# Tuning a minibinder against a GatB/YqeY domain protein

The target is a GatB/YqeY domain-containing protein from Katanobacteria.

Target sequence: MILDTLKTDLIEAMKAKEALKLGVIRYLLSEIKNKEIELRPQNQELNDGHIVKLLRKQVKKRIEIIEEYSKAARQDLVDKETAELEIVKDYLSKLDHEE

Starting binder: SEAEIERRLREIAKLIFSEIGPDELPEEELVDAALEIHGADDPREQRKIARRFIREEAAARRAAAQ

Structure prediction before any mutation:
Amino acid sequence: MILDTLKTDLIEAMKAKEALKLGVIRYLLSEIKNKEIELRPQNQELNDGHIVKLLRKQVKKRIEIIEEYSKAARQDLVDKETAELEIVKDYLSKLDHEE
Amino acid sequence: SEAEIERRLREIAKLIFSEIGPDELPEEELVDAALEIHGADDPREQRKIARRFIREEAAARRAAAQ
């Protein structure tokens, strides 16, 4: 389950002092927790399908933000957001299985 | 249950220190990580419990390294 991978990667990123990756993992874990809480009243358990949809939304949103920064000629923000996007895409690629 | 929360946080503290040395990172970063791994519903309330086990495990690892 990708949730377990994120938890293991959190510890590894802390040890390796990978600040950018650590920040992305923390954000994703926070969003996943919010989704779990949302699902409880519906008697639904969090699963990888929910996480795939969350990651796809994150990819789409980050692409839109990159376009805005590019229009503003803020290459520094484009570079940082692009690096974060690649980390999110990497996690999404690990879920490349049929539901 | 409160007992189950304490058991899980103790296990998480052990997991963290299996990879990270007891003085390698600031205590509050390790406490934050423990709460994030646990998936705390009430992180403000559970933070004190997490800090206790982080401190206990760090002390045990320091003593073993003497």

All structures and effects described here come from computation, not from experiment.

## Step 1

Problem: With I16→V/A33→S/D41→S, is the starting binder predicted to become less sticky toward the target?

Solution: Yes, far less, so it remains our reference, the best design so far. Binder I16 rests against target I11, A33 meets target M14, and loop residue D41 forms salt bridges with target K33 and R40. The variant has no reliable placement, perhaps because it weakens greasy contacts and removes a charge at once.

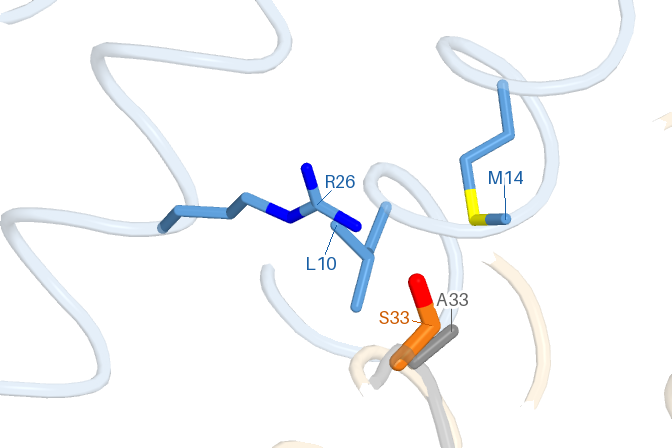
A33→S near target L10, M14 and R26, overlaid on the earlier pose, with the old side chain gray, the new one orange and target residues blue. Only one of the repeated predictions is pictured each time, with dashes for its possible hydrogen bonds; some don't hold up in repeat predictions, and the text doesn't count them.

## Step 2

Problem: Does E24→I/A33→L/A40→I reduce predicted binding?

Solution: Yes, sharply, and its position on the target becomes uncertain. Binder loop residues E24 and A40 graze target K15 and K33, lysines that offer little to an isoleucine. Leucine at 33, in helix 2, may also crowd target M14.

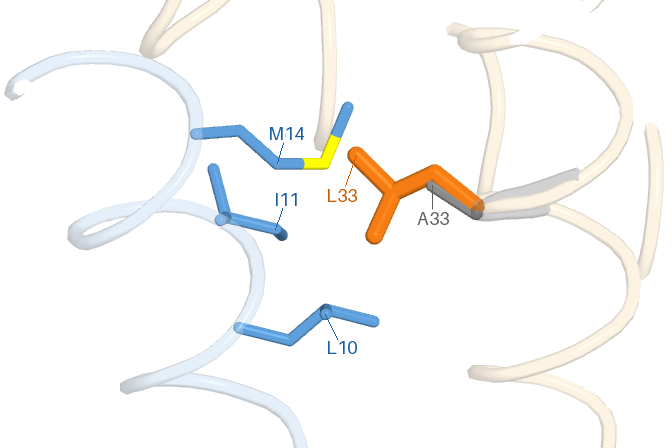
A33→L overlaid on the earlier pose, near target L10, I11 and M14.

## Step 3

Problem: Is E19→K/L25→V predicted to give a stronger binder, a weaker one, or no change?

Solution: A stronger binder, and the new reference. In helix 1, binder K19 keeps the contact with target I11 and the backbone hydrogen bond to target K15, while adding a salt bridge to target E12. V25 touches target M14 as leucine did, so the charge reversal is the likelier contributor.

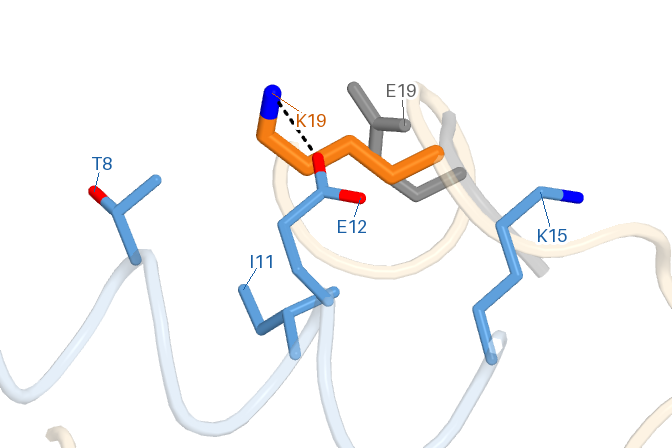
E19→K with target T8, I11, E12 and K15.

## Step 4

Problem: Does I16→V/K19→G/I20→M make the modelled binder less sticky?

Solution: Yes, much less. Binder V16 only brushes target I11, M20 loses it, and G19 gives up both I11 and the salt bridge to target E12. A new backbone hydrogen bond between binder S18 and target K15 apparently cannot make up for uncovering the greasy I11.

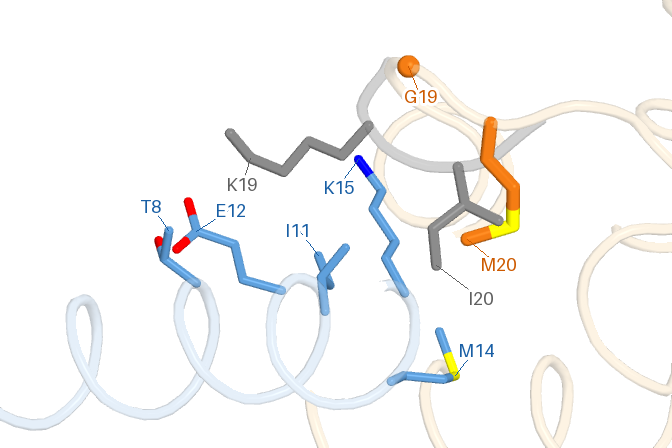
I20→M and K19→G with target T8, I11, E12, M14 and K15.

## Step 5

Problem: Does L9→Y/L15→R/A33→G reduce predicted binding?

Solution: No, it increases it, and all three mutations enter the reference. Binder R15, in helix 1, still lies against target I11 and adds a hydrogen bond to target T8, a job suited to arginine's long stem and polar tip. Y9 makes no lasting contact, while G33 and V25 loosen their hold on target M14. The hydrogen bond may explain the gain, but it is not tested alone.

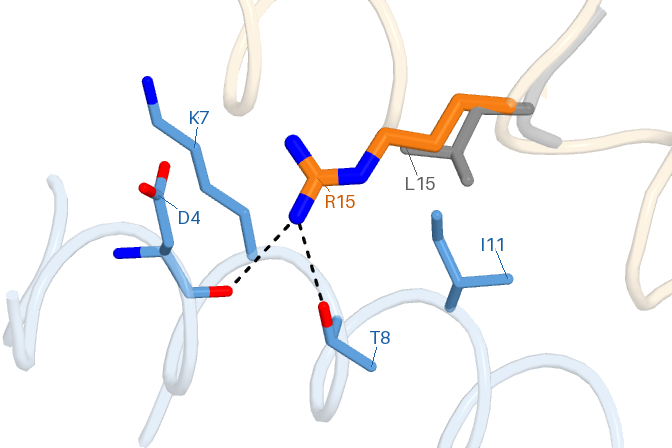
L15→R with target D4, K7, T8 and I11.

## Step 6

Problem: Which bin does F17→L/V31→I/E36→D fall into: predicted stronger, weaker or unchanged?

Solution: Essentially unchanged, so the reference stays. In helix 2, the shorter binder D36 preserves the contact and salt bridge with target R26. Positions 17 and 31 have no steady partner on the target, and binder L30 loses touch with target M14 at no evident cost.

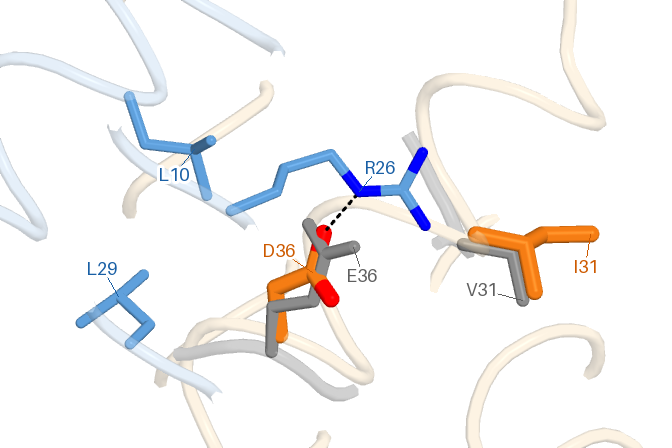
E36→D and V31→I with target L10, R26 and L29.

## Step 7

Problem: With K19→Y/L30→F/E36→D, is the binder expected to become less sticky?

Solution: Yes, by a wide margin, with no dependable binding arrangement. Since E36→D was tolerated in step 6, suspicion falls on the aromatics. Binder Y19 cannot form a salt bridge with target E12, and F30 may be too bulky beside target M14.

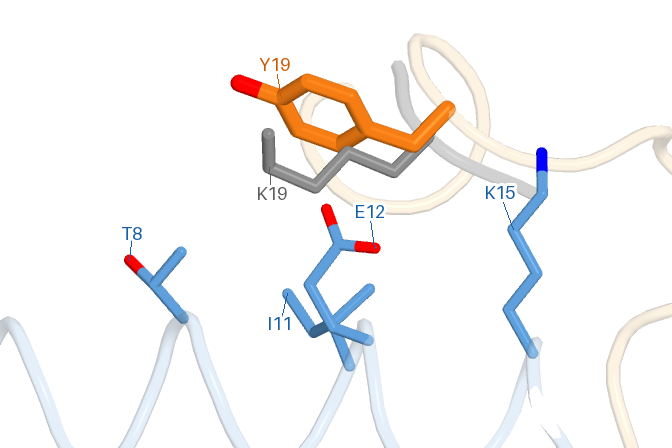
K19→Y overlaid on the earlier pose, near target T8, I11, E12 and K15.

## Step 8

Problem: Does I20→S/E24→D/I37→L reduce computed binding?

Solution: Yes, greatly, and the placement is unreliable. In the reference, binder I20 covers target I11, M14 and K15, E24 pairs with K15, and I37 nestles against target K7, L10 and I11. Serine removes much of that greasy cover, and the other mutations may disturb reach and shape.

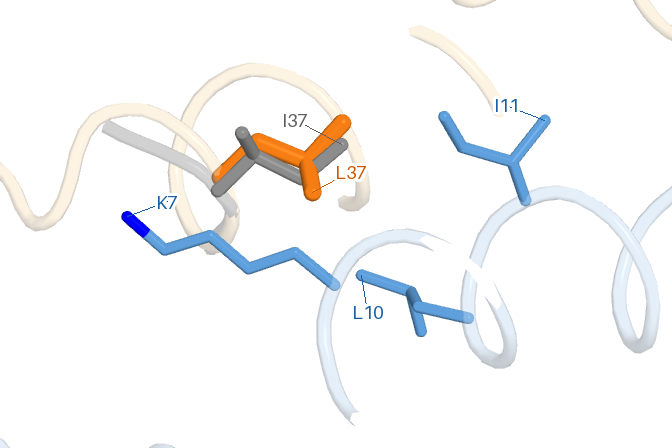
I37→L with target K7, L10 and I11.

## Step 9

Problem: Is D32→L/I37→L/D41→E predicted to be stronger, weaker or the same?

Solution: Much weaker, with no trustworthy pose. The binder loses an acid near target R26 and lengthens the one that pairs with target K33 and R40. I37→L recurs from step 8, hinting that isoleucine's branching matters, though neither step isolates it.

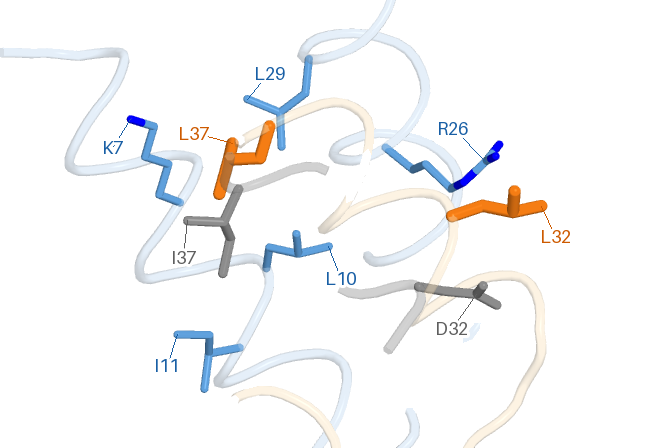
I37→L and D32→L with target K7, L10, I11, R26 and L29.

## Step 10

Problem: Does R15→L/I16→Y/I20→Q leave the binder less sticky in the prediction?

Solution: Yes, far less, and the complex becomes uncertain. All three binder positions touch target I11 in the reference. Leucine cannot hydrogen bond to target T8, tyrosine adds bulk, and glutamine puts a polar group on a greasy patch, so several causes are plausible.

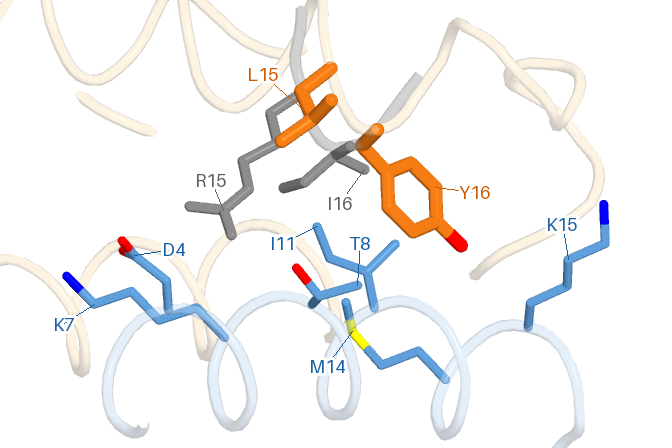
R15→L and I16→Y overlaid on the earlier pose, near target D4, K7, T8, I11, M14 and K15.

## Step 11

Problem: Does I20→Y/V25→T/A40→E reduce predicted binding?

Solution: Yes, heavily, leaving no credible placement. Binder V25 and A40 only skim the target, whereas I20 sits against target I11, M14 and K15. A tyrosine ring may fit that spot poorly.

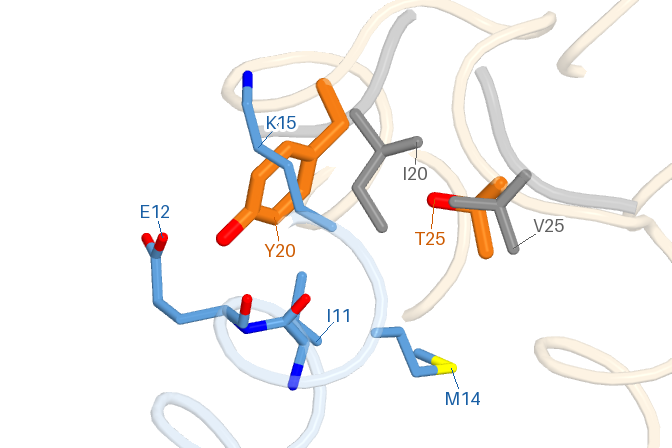
I20→Y and V25→T overlaid on the earlier pose, near target I11, E12, M14 and K15.

## Step 12

Problem: Where does R15→Q/I16→W land: predicted stronger, weaker or unchanged?

Solution: Far weaker, without a reliable pose. Binder Q15 has less reach toward target T8 than arginine, and tryptophan may overfill the space that I16 occupies beside target I11.

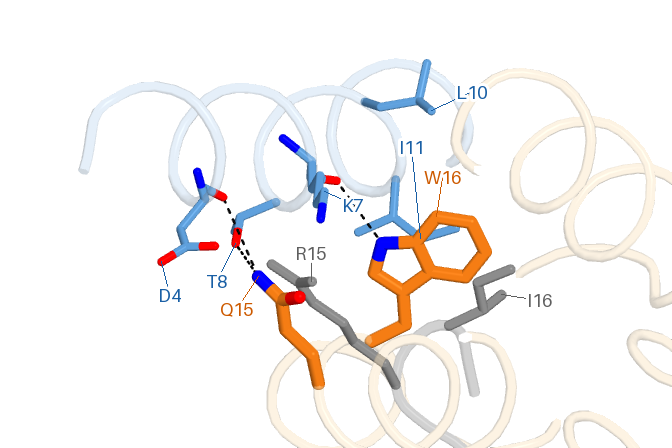
R15→Q and I16→W with target D4, K7, T8, L10 and I11.

## Step 13

Problem: With I20→F/E24→L/E29→Q, is the modelled binder less sticky?

Solution: Yes, much less, and its docking is unresolved. Binder L24 cannot keep the salt bridge to target K15, and Q29 removes a charge near target R26. Phenylalanine keeps position 20 greasy but may have the wrong shape.

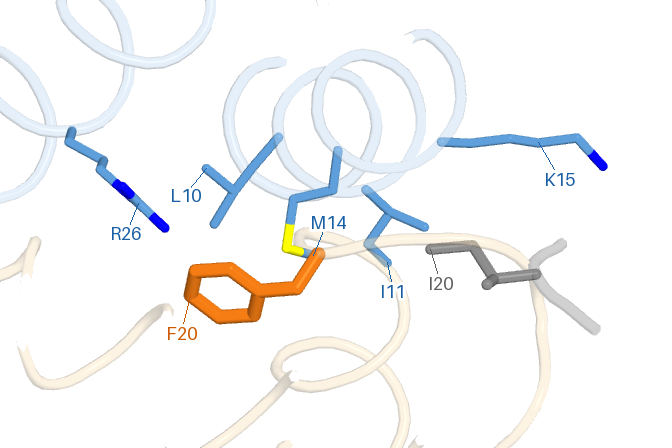
I20→F overlaid on the earlier pose, near target L10, I11, M14, K15 and R26.

## Step 14

Problem: Does E24→A/V25→E/D41→E reduce expected binding?

Solution: Yes, markedly, with no convincing placement. The acid that pairs with target K15 shifts to binder position 25, beside the greasy target M14. The longer binder E41 may also fit target K33 and R40 less well, or approach target E36, a like charge.

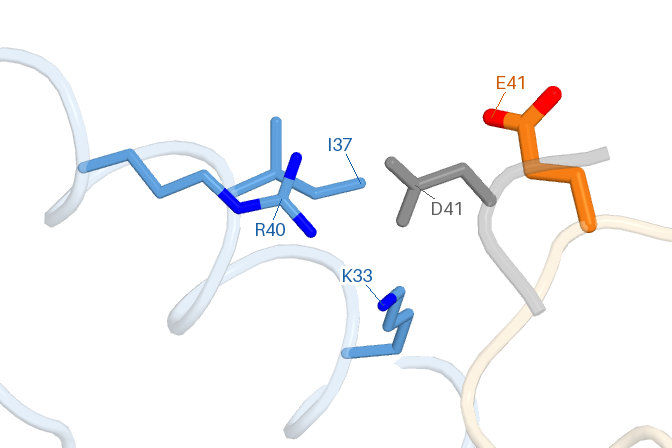
D41→E overlaid on the earlier pose, near target K33, I37 and R40.

## Step 15

Problem: Is E2→R/E36→L/A50→G predicted to bind more strongly, more weakly or equally?

Solution: Far more weakly, and the pose is uncertain. Binder L36 cannot form the salt bridge to target R26. Positions 2 and 50 have no steady target contact, but glycine in helix 3 could destabilize the binder's fold. The contacts cannot settle which matters.

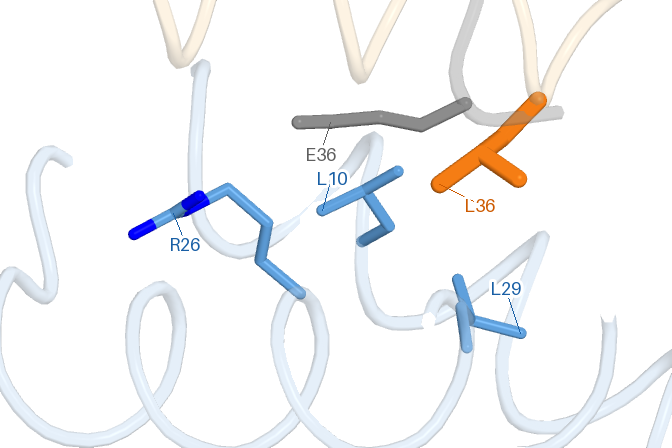
E36→L with target L10, R26 and L29.

## Step 16

Problem: Is R15→F/I37→M/A40→D predicted to make the binder less sticky?

Solution: Yes, far less. Binder F15 touches target K7, T8 and I11 but loses the hydrogen bond to T8, and M37 loses the backbone hydrogen bond to K7. Binder D40 pairs with target R40 but sits near the acidic target E36. Elsewhere, binder K19 loses its bonds to target E12 and K15, and V25 takes over from I20 against target M14. The lost polar contacts probably outweigh the gains.

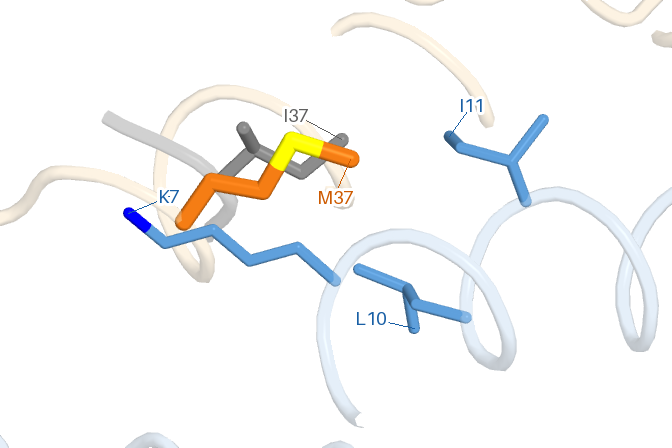
I37→M with target K7, L10 and I11.

## Step 17

Problem: Does R15→L/F17→A/V25→P reduce modelled binding?

Solution: Yes, steeply, and no pose is dependable. Binder L15 forfeits the hydrogen bond to target T8, yet earlier references docked with leucine there. Shrinking F17 or stiffening the loop with proline may therefore contribute by altering the binder's own shape.

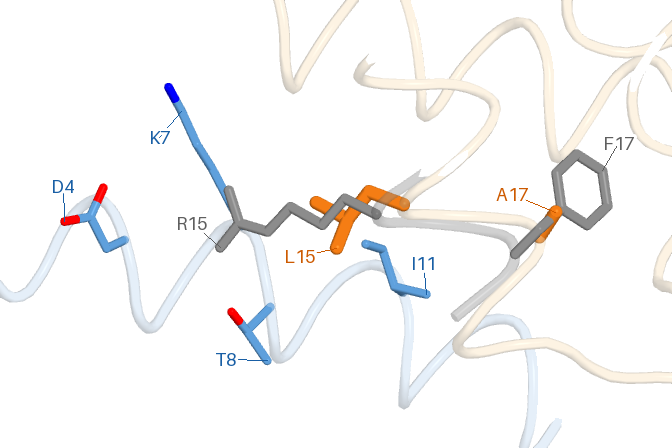
R15→L and F17→A with target D4, K7, T8 and I11.

## Step 18

Problem: Which bin fits E36→L/Q46→E/R61→K: predicted stronger, weaker or unchanged?

Solution: Stronger, and it becomes the reference. Binder L36 lies against target L10, R26 and L29, extending the greasy contact. Binder D32 takes over the salt bridge to R26, and E29 settles against target M14. E46 and K61, in helix 3, make no steady target contact, so leucine is the likely contributor. That suggests the loss in step 15 involved its companion mutations.

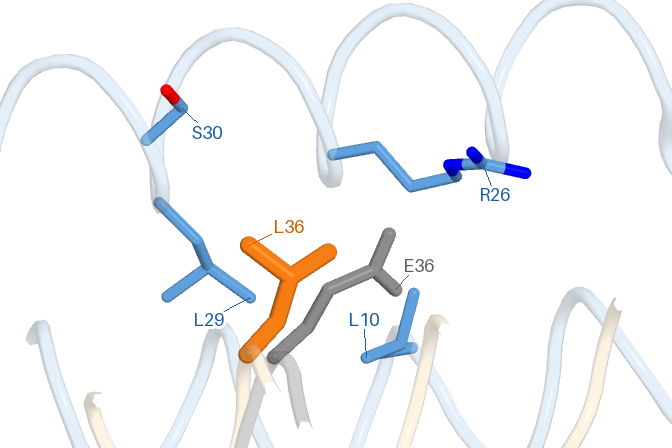
E36→L with target L10, R26, L29 and S30.

## Step 19

Problem: With K19→W/L36→M/A40→D, is the binder predicted to become less sticky?

Solution: Yes, much less, so the reference stays. Binder W19 spreads over target T8, I11 and E12 but cannot form the salt bridge. M36 trades target L10 for S30, while binder D32 and E29 lose target R26 and M14, respectively. New contacts from binder D40 to target K33 and binder D41 to target I37 apparently do not compensate.

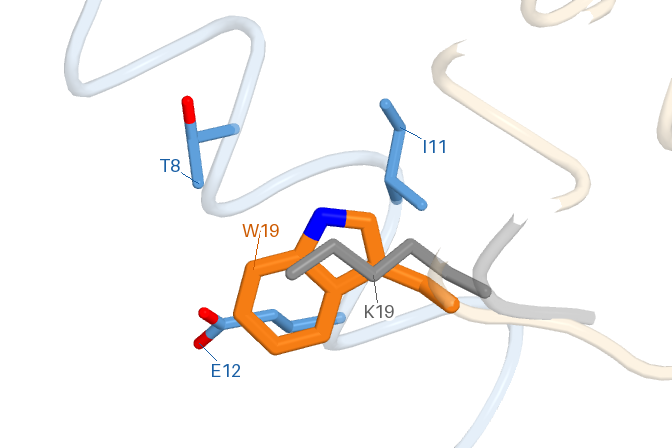
K19→W with target T8, I11 and E12.

## What this target wants

The best design comes from step 18 and carries L9→Y/L15→R/E19→K/L25→V/A33→G/E36→L/Q46→E/R61→K. It has a confidently modelled interface and is predicted to bind far better than the start.

Final binder: SEAEIERRYREIAKRIFSKIGPDEVPEEELVDGALLIHGADDPREERKIARRFIREEAAAKRAAAQ

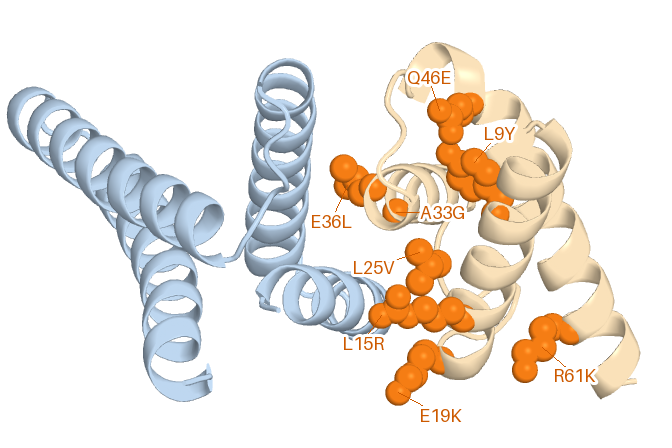
The whole final complex, with the target pale blue, the binder pale orange and side chains that differ from the start as orange spheres.

The predictions favor a core of medium-sized aliphatic side chains. Binder I16, I20, L30, L36 and I37 cover the greasy surface formed by target L10, I11, M14 and L29, with a small residue at binder position 33.

Around that core, they favor matched polar partners. Long, basic binder residues R15 and K19 lie across target I11 and reach T8 and E12. Acidic binder residues meet the target's positive charges: E24 pairs with K15, D32 with R26, and D41 with K33 and R40. Backbone hydrogen bonds to target K7, K15, K17 and K33 complete the interface.

The predictions disfavor variants with aromatics at binder positions 15, 16, 19 or 20, any tested replacement of I16, I20, E24, I37 or D41, or an acid at 40. Every mutation was tested in combination, so these are patterns across variants and not verdicts on single residues.